Researcher: The target is a DUF2019 domain-containing protein from Prevotella.

Target sequence: MKKITSNDEALKLFEESSIKHSEASETGEYKKCNKNHDIIIACILYLYDSQQLKLLEPFLEHPHVGVRLWAAFVLLSIEREKAEEVLRDIQNGPYGILRGNALYTLKELEKGNLKFPWQWARKEKK

Starting minibinder: MTYKEIHKEFEDLMFKADGNAEKFIKVFVEKVKELKENGYDKDDLLEVFYAFFHNMQDRMKGYQEEFQKAEEEVLEILK

Co-folded model of the target and the binder:
Amino acid sequence: MKKITSNDEALKLFEESSIKHSEASETGEYKKCNKNHDIIIACILYLYDSQQLKLLEPFLEHPHVGVRLWAAFVLLSIEREKAEEVLRDIQNGPYGILRGNALYTLKELEKGNLKFPWQWARKEKK
Amino acid sequence: MTYKEIHKEFEDLMFKADGNAEKFIKVFVEKVKELKENGYDKDDLLEVFYAFFHNMQDRMKGYQEEFQKAEEEVLEILK
């Protein structure tokens, strides 16, 4: 895993890996999906630890749906209403499997079951 | 039968389960068994299974045990 050393690096990697993750998800290339997922989680944790999750806010209007999806997921923690609207737009948009990611995220949010990476990603995954 | 046809079957199941994580996990395993019995390629089924399960799992972390049991069941079905 590449070590992140700044907010700017975290934002750049978040953007790049969200695009790659979403494209791999649509094609079923799960190894690429998992690789980029791990990078995205590292970016999220870096920004969370430095109390800079708000830097993802402009990504809610990013031209690529994958970036909007991941940013909205994270920002549910601090800007719920705005992030929720983005997820609903993705759910109802002309997107493939990512509509499902939005749908299931919103349903878990409604049930109070949604967990964020800083709640489960602190130790190696099982 | 092609990987893309299998992928479409599971995508449709994801939306049919309508965001219900427990239902999605259950119907997903049942579909793997159905398609295996109908002669679909086991390596393609396993790859599609992982594509959907890994992609969805992180947003449904409250169901980690259910996902692991589903993975074990799928591996047994496809061995």
């Amino acid at each position: 895993m590449k070590k992140i050393t700044s907010n700017d690096e975290a934002l750049k990697l978040f953007e790049e890996s969200s695009i790659k993750h979403s494209e791999a998800s649509e094609t079923g290339e799960y190894k690429k999906c998992n690789k980029n997922h791990d990078i995205i989680i590292a970016c999220i944790l870096y920004l969370y630890d430095s109390q800079q999750l708000k830097l993802l806010e402009p990504f809610l209007e990013h031209p690529h749906v994958g970036v909007r999806l991941w940013a909205a997921f994270v920002l549910l923690s601090i800007e719920r209403e705005k992030a929720e609207e983005v997820l609903r737009d993705i759910q109802n948009g002309p997107y493939g499997i990512l509509r499902g990611n939005a749908l299931y995220t919103l349903k878990e949010l409604e049930k109070g079951n949604l967990k964020f990476p800083w709640q489960w990603a602190r130790k190696e995954k099982k | 039968m092609t990987y893309k046809e299998i992928h479409k079957e599971f995508e449709d199941l994801m939306f049919k389960a309508d965001g219900n994580a427990e239902k999605f996990i259950k119907v997903f395993v049942e579909k793997v068994k159905e398609l295996k019995e109908n002669g679909y390629d086991k390596d393609d089924l396993l790859e599609v299974f992982y594509a959907f399960f890994h992609n969805m799992q992180d947003r449904m972390k409250g169901y980690q045990e259910e996902f692991q049991k589903a993975e074990e069941e799928v591996l047994e079905i496809l061995k």

Modeller: All structures and outcomes here are computed predictions, not measurements.

Researcher: What happens to affinity when aspartate 18 to phenylalanine is introduced into the binder?

Modeller: Predicted affinity falls. This loop aspartate only grazes the target's Leu103, Tyr104 and Lys107, and the ring packs no better. The binder's neighbouring Gly19 also loses its backbone hydrogen bond to Tyr104.

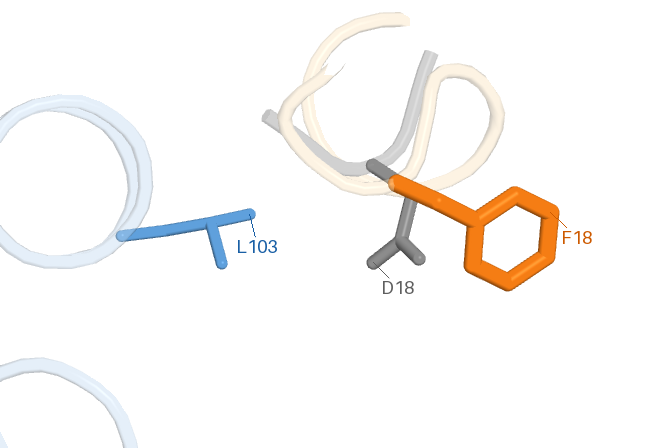
Aspartate 18 to phenylalanine beside target Leu103, with the old side chain gray, the new one orange and target residues blue. Throughout, dashed lines are the polar contacts of just the one model drawn; the text follows the consensus of the predictions, so the two can differ.

Researcher: Say whether the binder's tyrosine 63 to isoleucine raises binding.

Modeller: It doesn't; it lowers predicted binding. Tyrosine brushes target Glu108, Lys111 and Asn113, whereas isoleucine makes no lasting contact, perhaps for lack of reach.

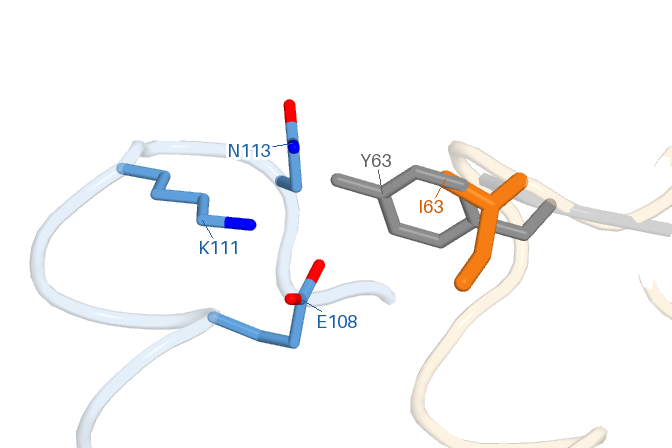
Tyrosine 63 to isoleucine, with target Glu108, Lys111 and Asn113.

Researcher: How would binding shift if the binder took on alanine 17 to glutamate and tyrosine 63 to phenylalanine?

Modeller: It is predicted to weaken. Either residue at 17, in the first helix, only skims target Tyr104. Phe63 still grazes target Glu108, but no longer Lys111 or Asn113. The missing hydroxyl may matter, though neither substitution is isolated.

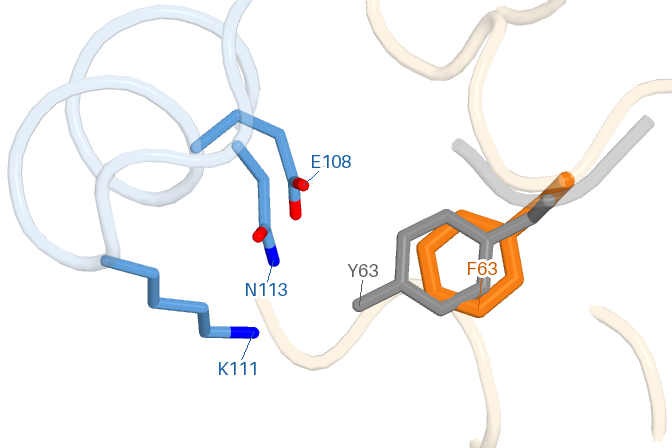
Tyrosine 63 to phenylalanine, with target Glu108, Lys111 and Asn113.

Researcher: Does glycine 19 to methionine make the binder bind better?

Modeller: No, modelled binding is far worse. Methionine rests against target Tyr104, but its backbone hydrogen bond switches from Tyr104 to Lys107, and binder Met14 leaves target Ile97. The loop may need glycine's small size and flexibility.

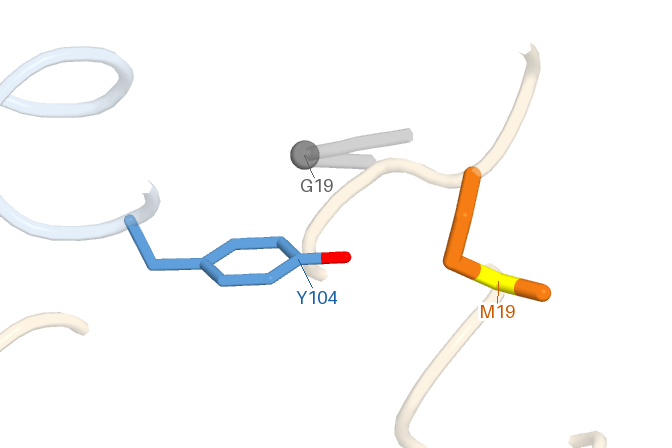
Glycine 19 to methionine near target Tyr104, with the old binder laid onto the new pose.

Researcher: What happens to affinity with the binder's glutamate 11 to aspartate and glycine 19 to valine?

Modeller: Predicted affinity falls sharply. In the baseline, Glu11 forms a salt bridge from the first helix to target Arg99, and Gly19 bonds to target Tyr104. The variant cannot be placed reliably, so contacts offer no explanation, though replacing glycine has already proved costly alone.

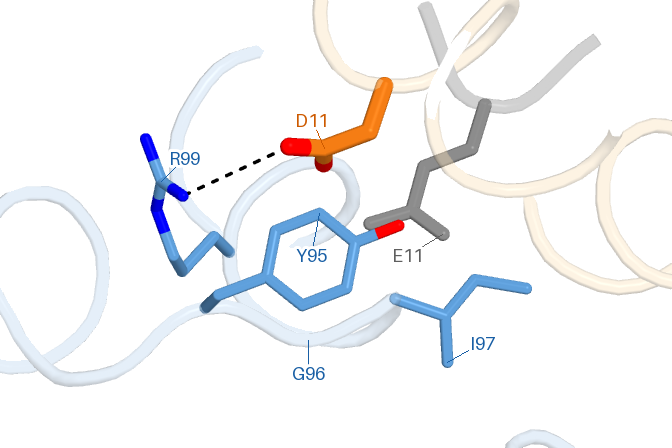
Glutamate 11 to aspartate, with target Tyr95, Gly96, Ile97 and Arg99.

Researcher: Say whether methionine 14 to glutamate, in the binder's first helix, raises binding.

Modeller: It doesn't; it greatly lowers predicted binding. Methionine lies across target Ile97, Gly100 and Tyr104. No dependable arrangement emerges for glutamate, plausibly because burying a charge on this nonpolar patch is expensive.

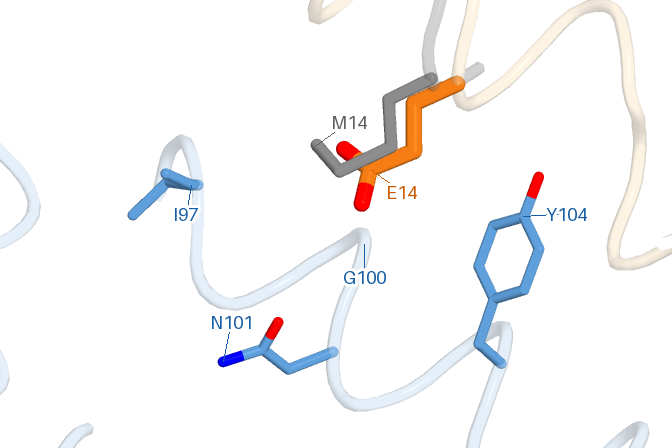
Methionine 14 to glutamate, with target Ile97, Gly100, Asn101 and Tyr104.

Researcher: How would binding shift if the binder took on phenylalanine 15 to tyrosine and tyrosine 63 to lysine?

Modeller: It is expected to weaken. Phe15 sits against target Arg99 and Gly100. Tyrosine keeps the Arg99 packing and hydrogen-bonds to the target backbone at Gly96 and Gly100, while Lys63 finds no stable partner. Either substitution could be responsible.

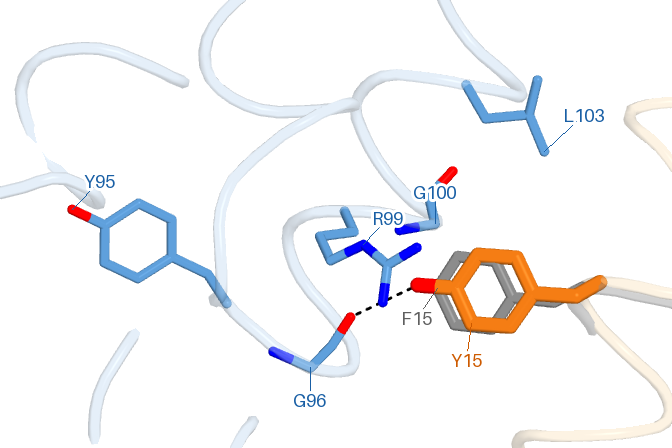
Phenylalanine 15 to tyrosine, with target Gly96, Arg99 and Gly100.

Researcher: Does asparagine 55 to lysine make the binder bind better?

Modeller: No, it is predicted to bind worse. From the third helix, asparagine hydrogen-bonds to target Ser25 and Asn101. Lysine merely brushes them, suggesting that the site suits a short amide able to both donate and accept hydrogen bonds.

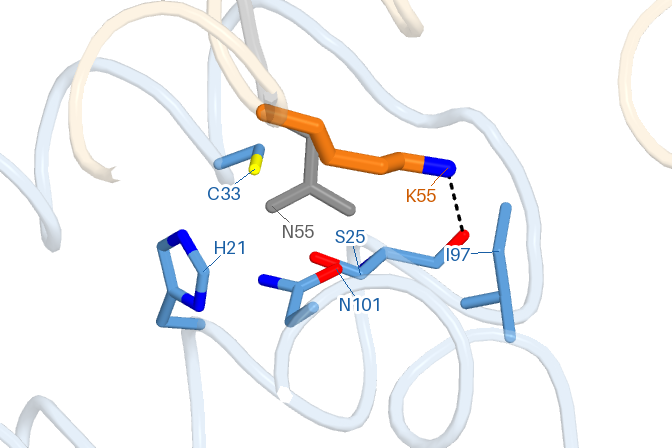
Asparagine 55 to lysine, with target Ser25, Ile97 and Asn101.

Researcher: What happens to affinity with the binder's methionine 14 to serine?

Modeller: Computed affinity falls. The backbone hydrogen bond to target Tyr104 survives, but packing against Ile97, Gly100 and Tyr104 disappears. Serine is probably too small to cover that patch.

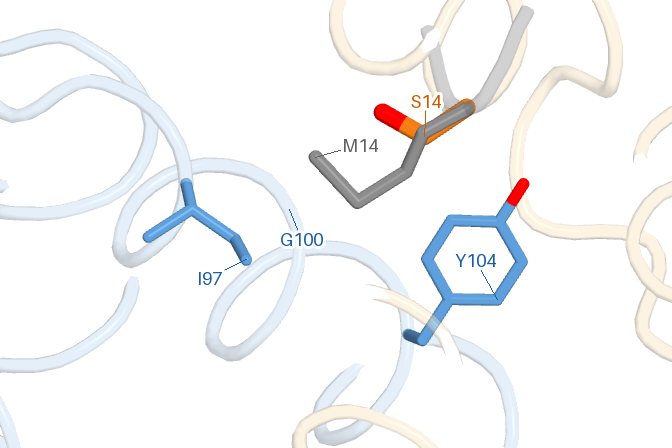
Methionine 14 to serine, with target Ile97, Gly100 and Tyr104.

Researcher: Say whether arginine 59 to lysine, in the binder's third helix, raises binding.

Modeller: It doesn't; predicted binding is about flat, so the starting design remains the baseline. Arginine leans on target Trp70 and Asn101 and hydrogen-bonds to Thr105. Lysine leans on target Phe73 and Thr105 and bonds to Asn101, apparently an even trade.

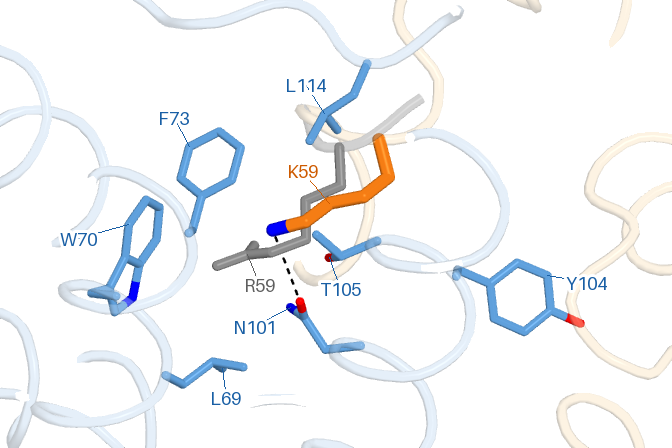
Arginine 59 to lysine, with target Trp70, Phe73, Asn101 and Thr105.

Researcher: How would binding shift if the binder took on glycine 19 to aspartate and asparagine 55 to aspartate?

Modeller: It is predicted to weaken greatly. The original residues hydrogen-bond to the target, Gly19 to Tyr104 and Asn55 to Ser25 and Asn101. The variant's placement is too uncertain to interpret, but both positions also fare poorly when changed singly.

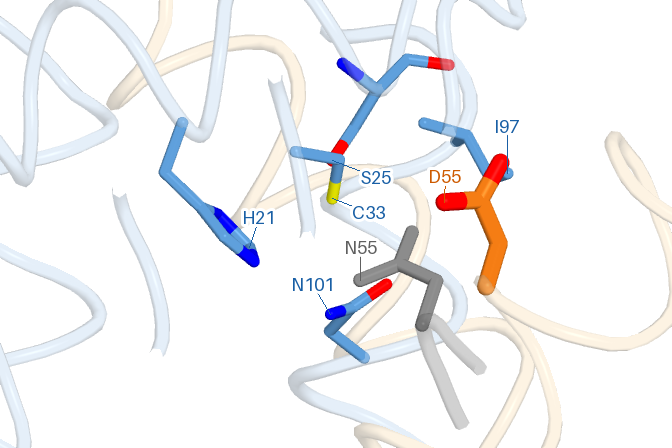
Asparagine 55 to aspartate near target Ser25 and Asn101, with the variant laid onto the earlier design's pose.

Researcher: Does phenylalanine 24 to glutamate make the binder bind better?

Modeller: No, predicted binding is much worse. Phe24 reaches from the second helix to target Tyr104, and the variant has no convincing bound position. A carboxylate presumably cannot replace that aromatic packing, and might also unsettle the binder's fold.

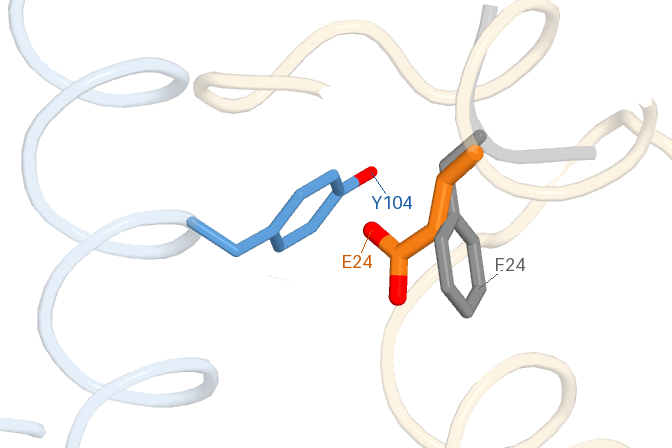
Phenylalanine 24 to glutamate, with target Tyr104.

Researcher: What happens to affinity with the binder's methionine 14 to arginine?

Modeller: Modelled affinity falls. Arginine still covers target Gly100 and Tyr104, and adds hydrogen bonds to Asn101 and the Ile97 backbone. However, packing on Ile97 goes, as does binder Glu11's salt bridge. Polar bonds seem a poor exchange for nonpolar cover here.

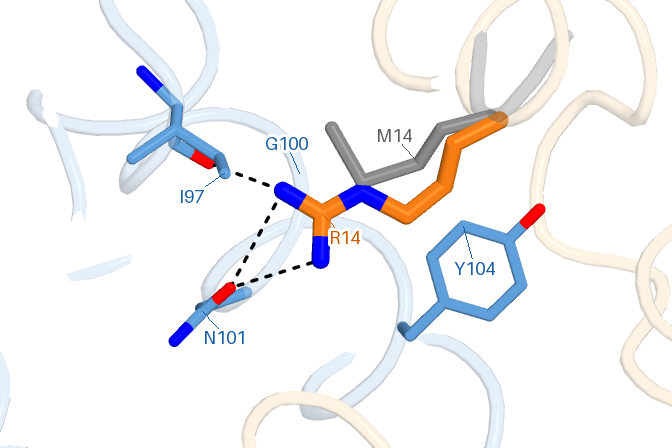
Methionine 14 to arginine, with target Ile97, Gly100, Asn101 and Tyr104.

Researcher: Say whether the binder's arginine 59 to phenylalanine raises binding.

Modeller: It does in the prediction, and this variant becomes the baseline. The ring gives up the hydrogen bond to target Thr105, keeps contact with Trp70 and Asn101, and adds Leu69 and Phe73. This largely hydrophobic pocket probably suits an aromatic ring better than either positively charged side chain. Binder Tyr63 also gains a hydrogen bond to target Glu108.

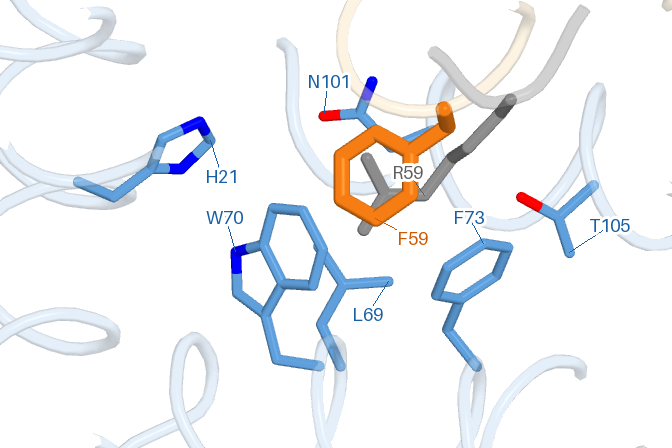
Arginine 59 to phenylalanine, with target Leu69, Trp70, Phe73 and Asn101.

Researcher: How would binding shift if that binder took on asparagine 55 to threonine?

Modeller: It is expected to weaken sharply. Threonine retains the hydrogen bond to target Ser25, but loses the bond to Asn101 and this baseline's packing against Ile97. It is probably too short to bridge the site as asparagine does.

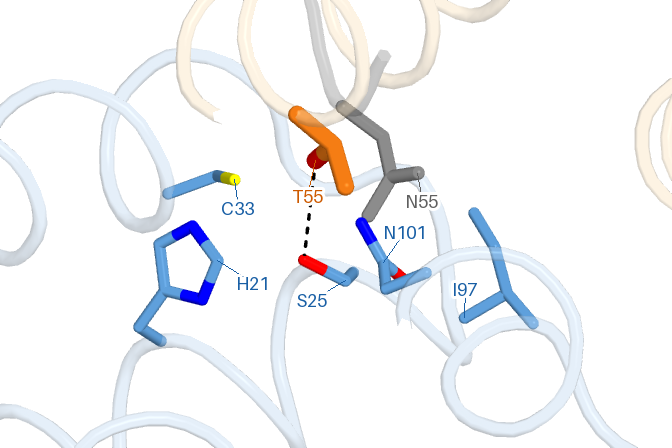
Asparagine 55 to threonine, with target Ser25, Ile97 and Asn101.

Researcher: Does glutamate 11 to leucine make the binder bind better?

Modeller: Yes, predicted binding goes up, and the substitution joins the baseline. Leucine forfeits the salt bridge to target Arg99, stays against Gly96 and reaches Tyr95, which the binder's Asp12 and Phe15 now also engage. Closer packing here appears to outweigh the charge pair.

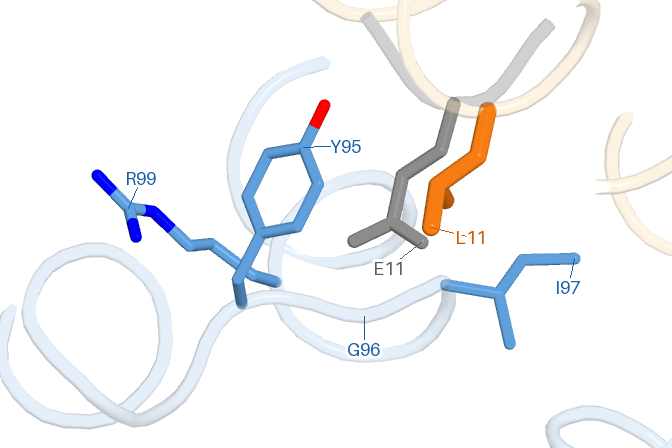
Glutamate 11 to leucine, with target Tyr95, Gly96, Ile97 and Arg99.

Researcher: What happens to affinity with the binder's methionine 14 to leucine and glycine 62 to glutamine?

Modeller: Predicted affinity rises, and both substitutions are kept. Leu14 holds target Gly100 and Tyr104 but lets go of Ile97. Where the loop glycine only skims target Asn113 and Lys115, glutamine hydrogen-bonds to Glu108 and the Asn113 backbone and lies against Lys115. Binder Leu11 and Asp12 lose touch with target Tyr95. Glutamine's contacts could explain the gain, but neither substitution can be credited separately.

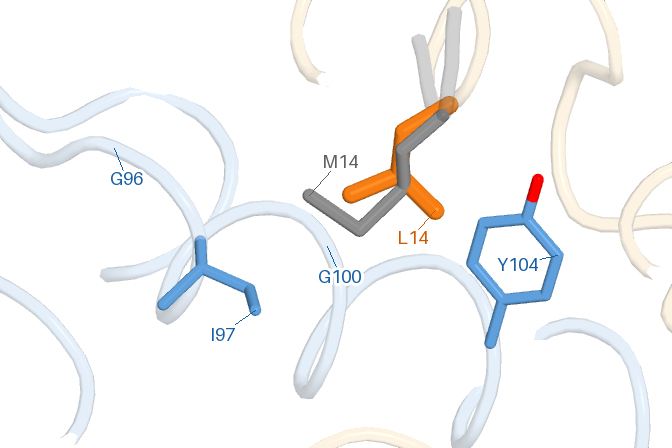
Methionine 14 to leucine, with target Gly96, Ile97, Gly100 and Tyr104.

Researcher: Which design is best overall?

Modeller: The binder carrying Leu11, Leu14, Phe59 and Gln62. It is predicted to bind far better than the start, with a confidently modelled interface.

Final sequence: MTYKEIHKEFLDLLFKADGNAEKFIKVFVEKVKELKENGYDKDDLLEVFYAFFHNMQDFMKQYQEEFQKAEEEVLEILK

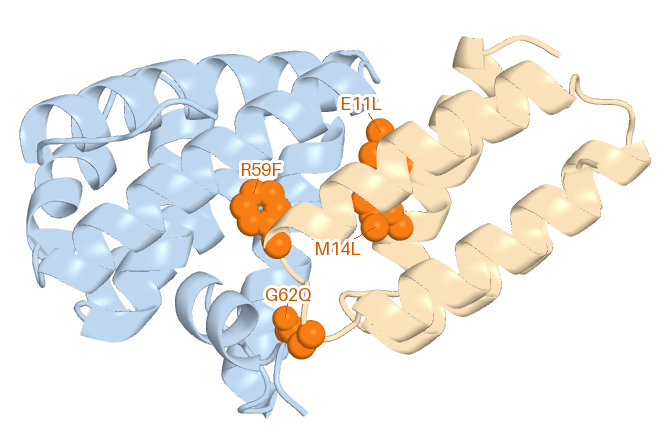
The final complex, with the target pale blue, the binder pale orange and side chains that differ from the start as orange spheres.

Researcher: What does this target want from a binder?

Modeller: The predictions favor nonpolar cover along the target helix from Gly96 to Tyr104, supplied by binder Leu11, Leu14, Phe15, Phe24, Phe52 and Met56. They also favor an aromatic ring at binder position 59, against target Leu69, Trp70 and Phe73.

Among polar contacts, they favor binder Asn55 bridging target Ser25 and Asn101, and Tyr63 facing target Glu108 and Asn113, possibly helped by binder Gln62. Binder His54 and Asp58 hydrogen-bond to target Asn34 and His21 respectively, though no variant tests them.

On the binder, the predictions argue against replacing Gly19 or Asn55, a charged or small polar residue at 14, glutamate at 24, phenylalanine at 18 and isoleucine at 63.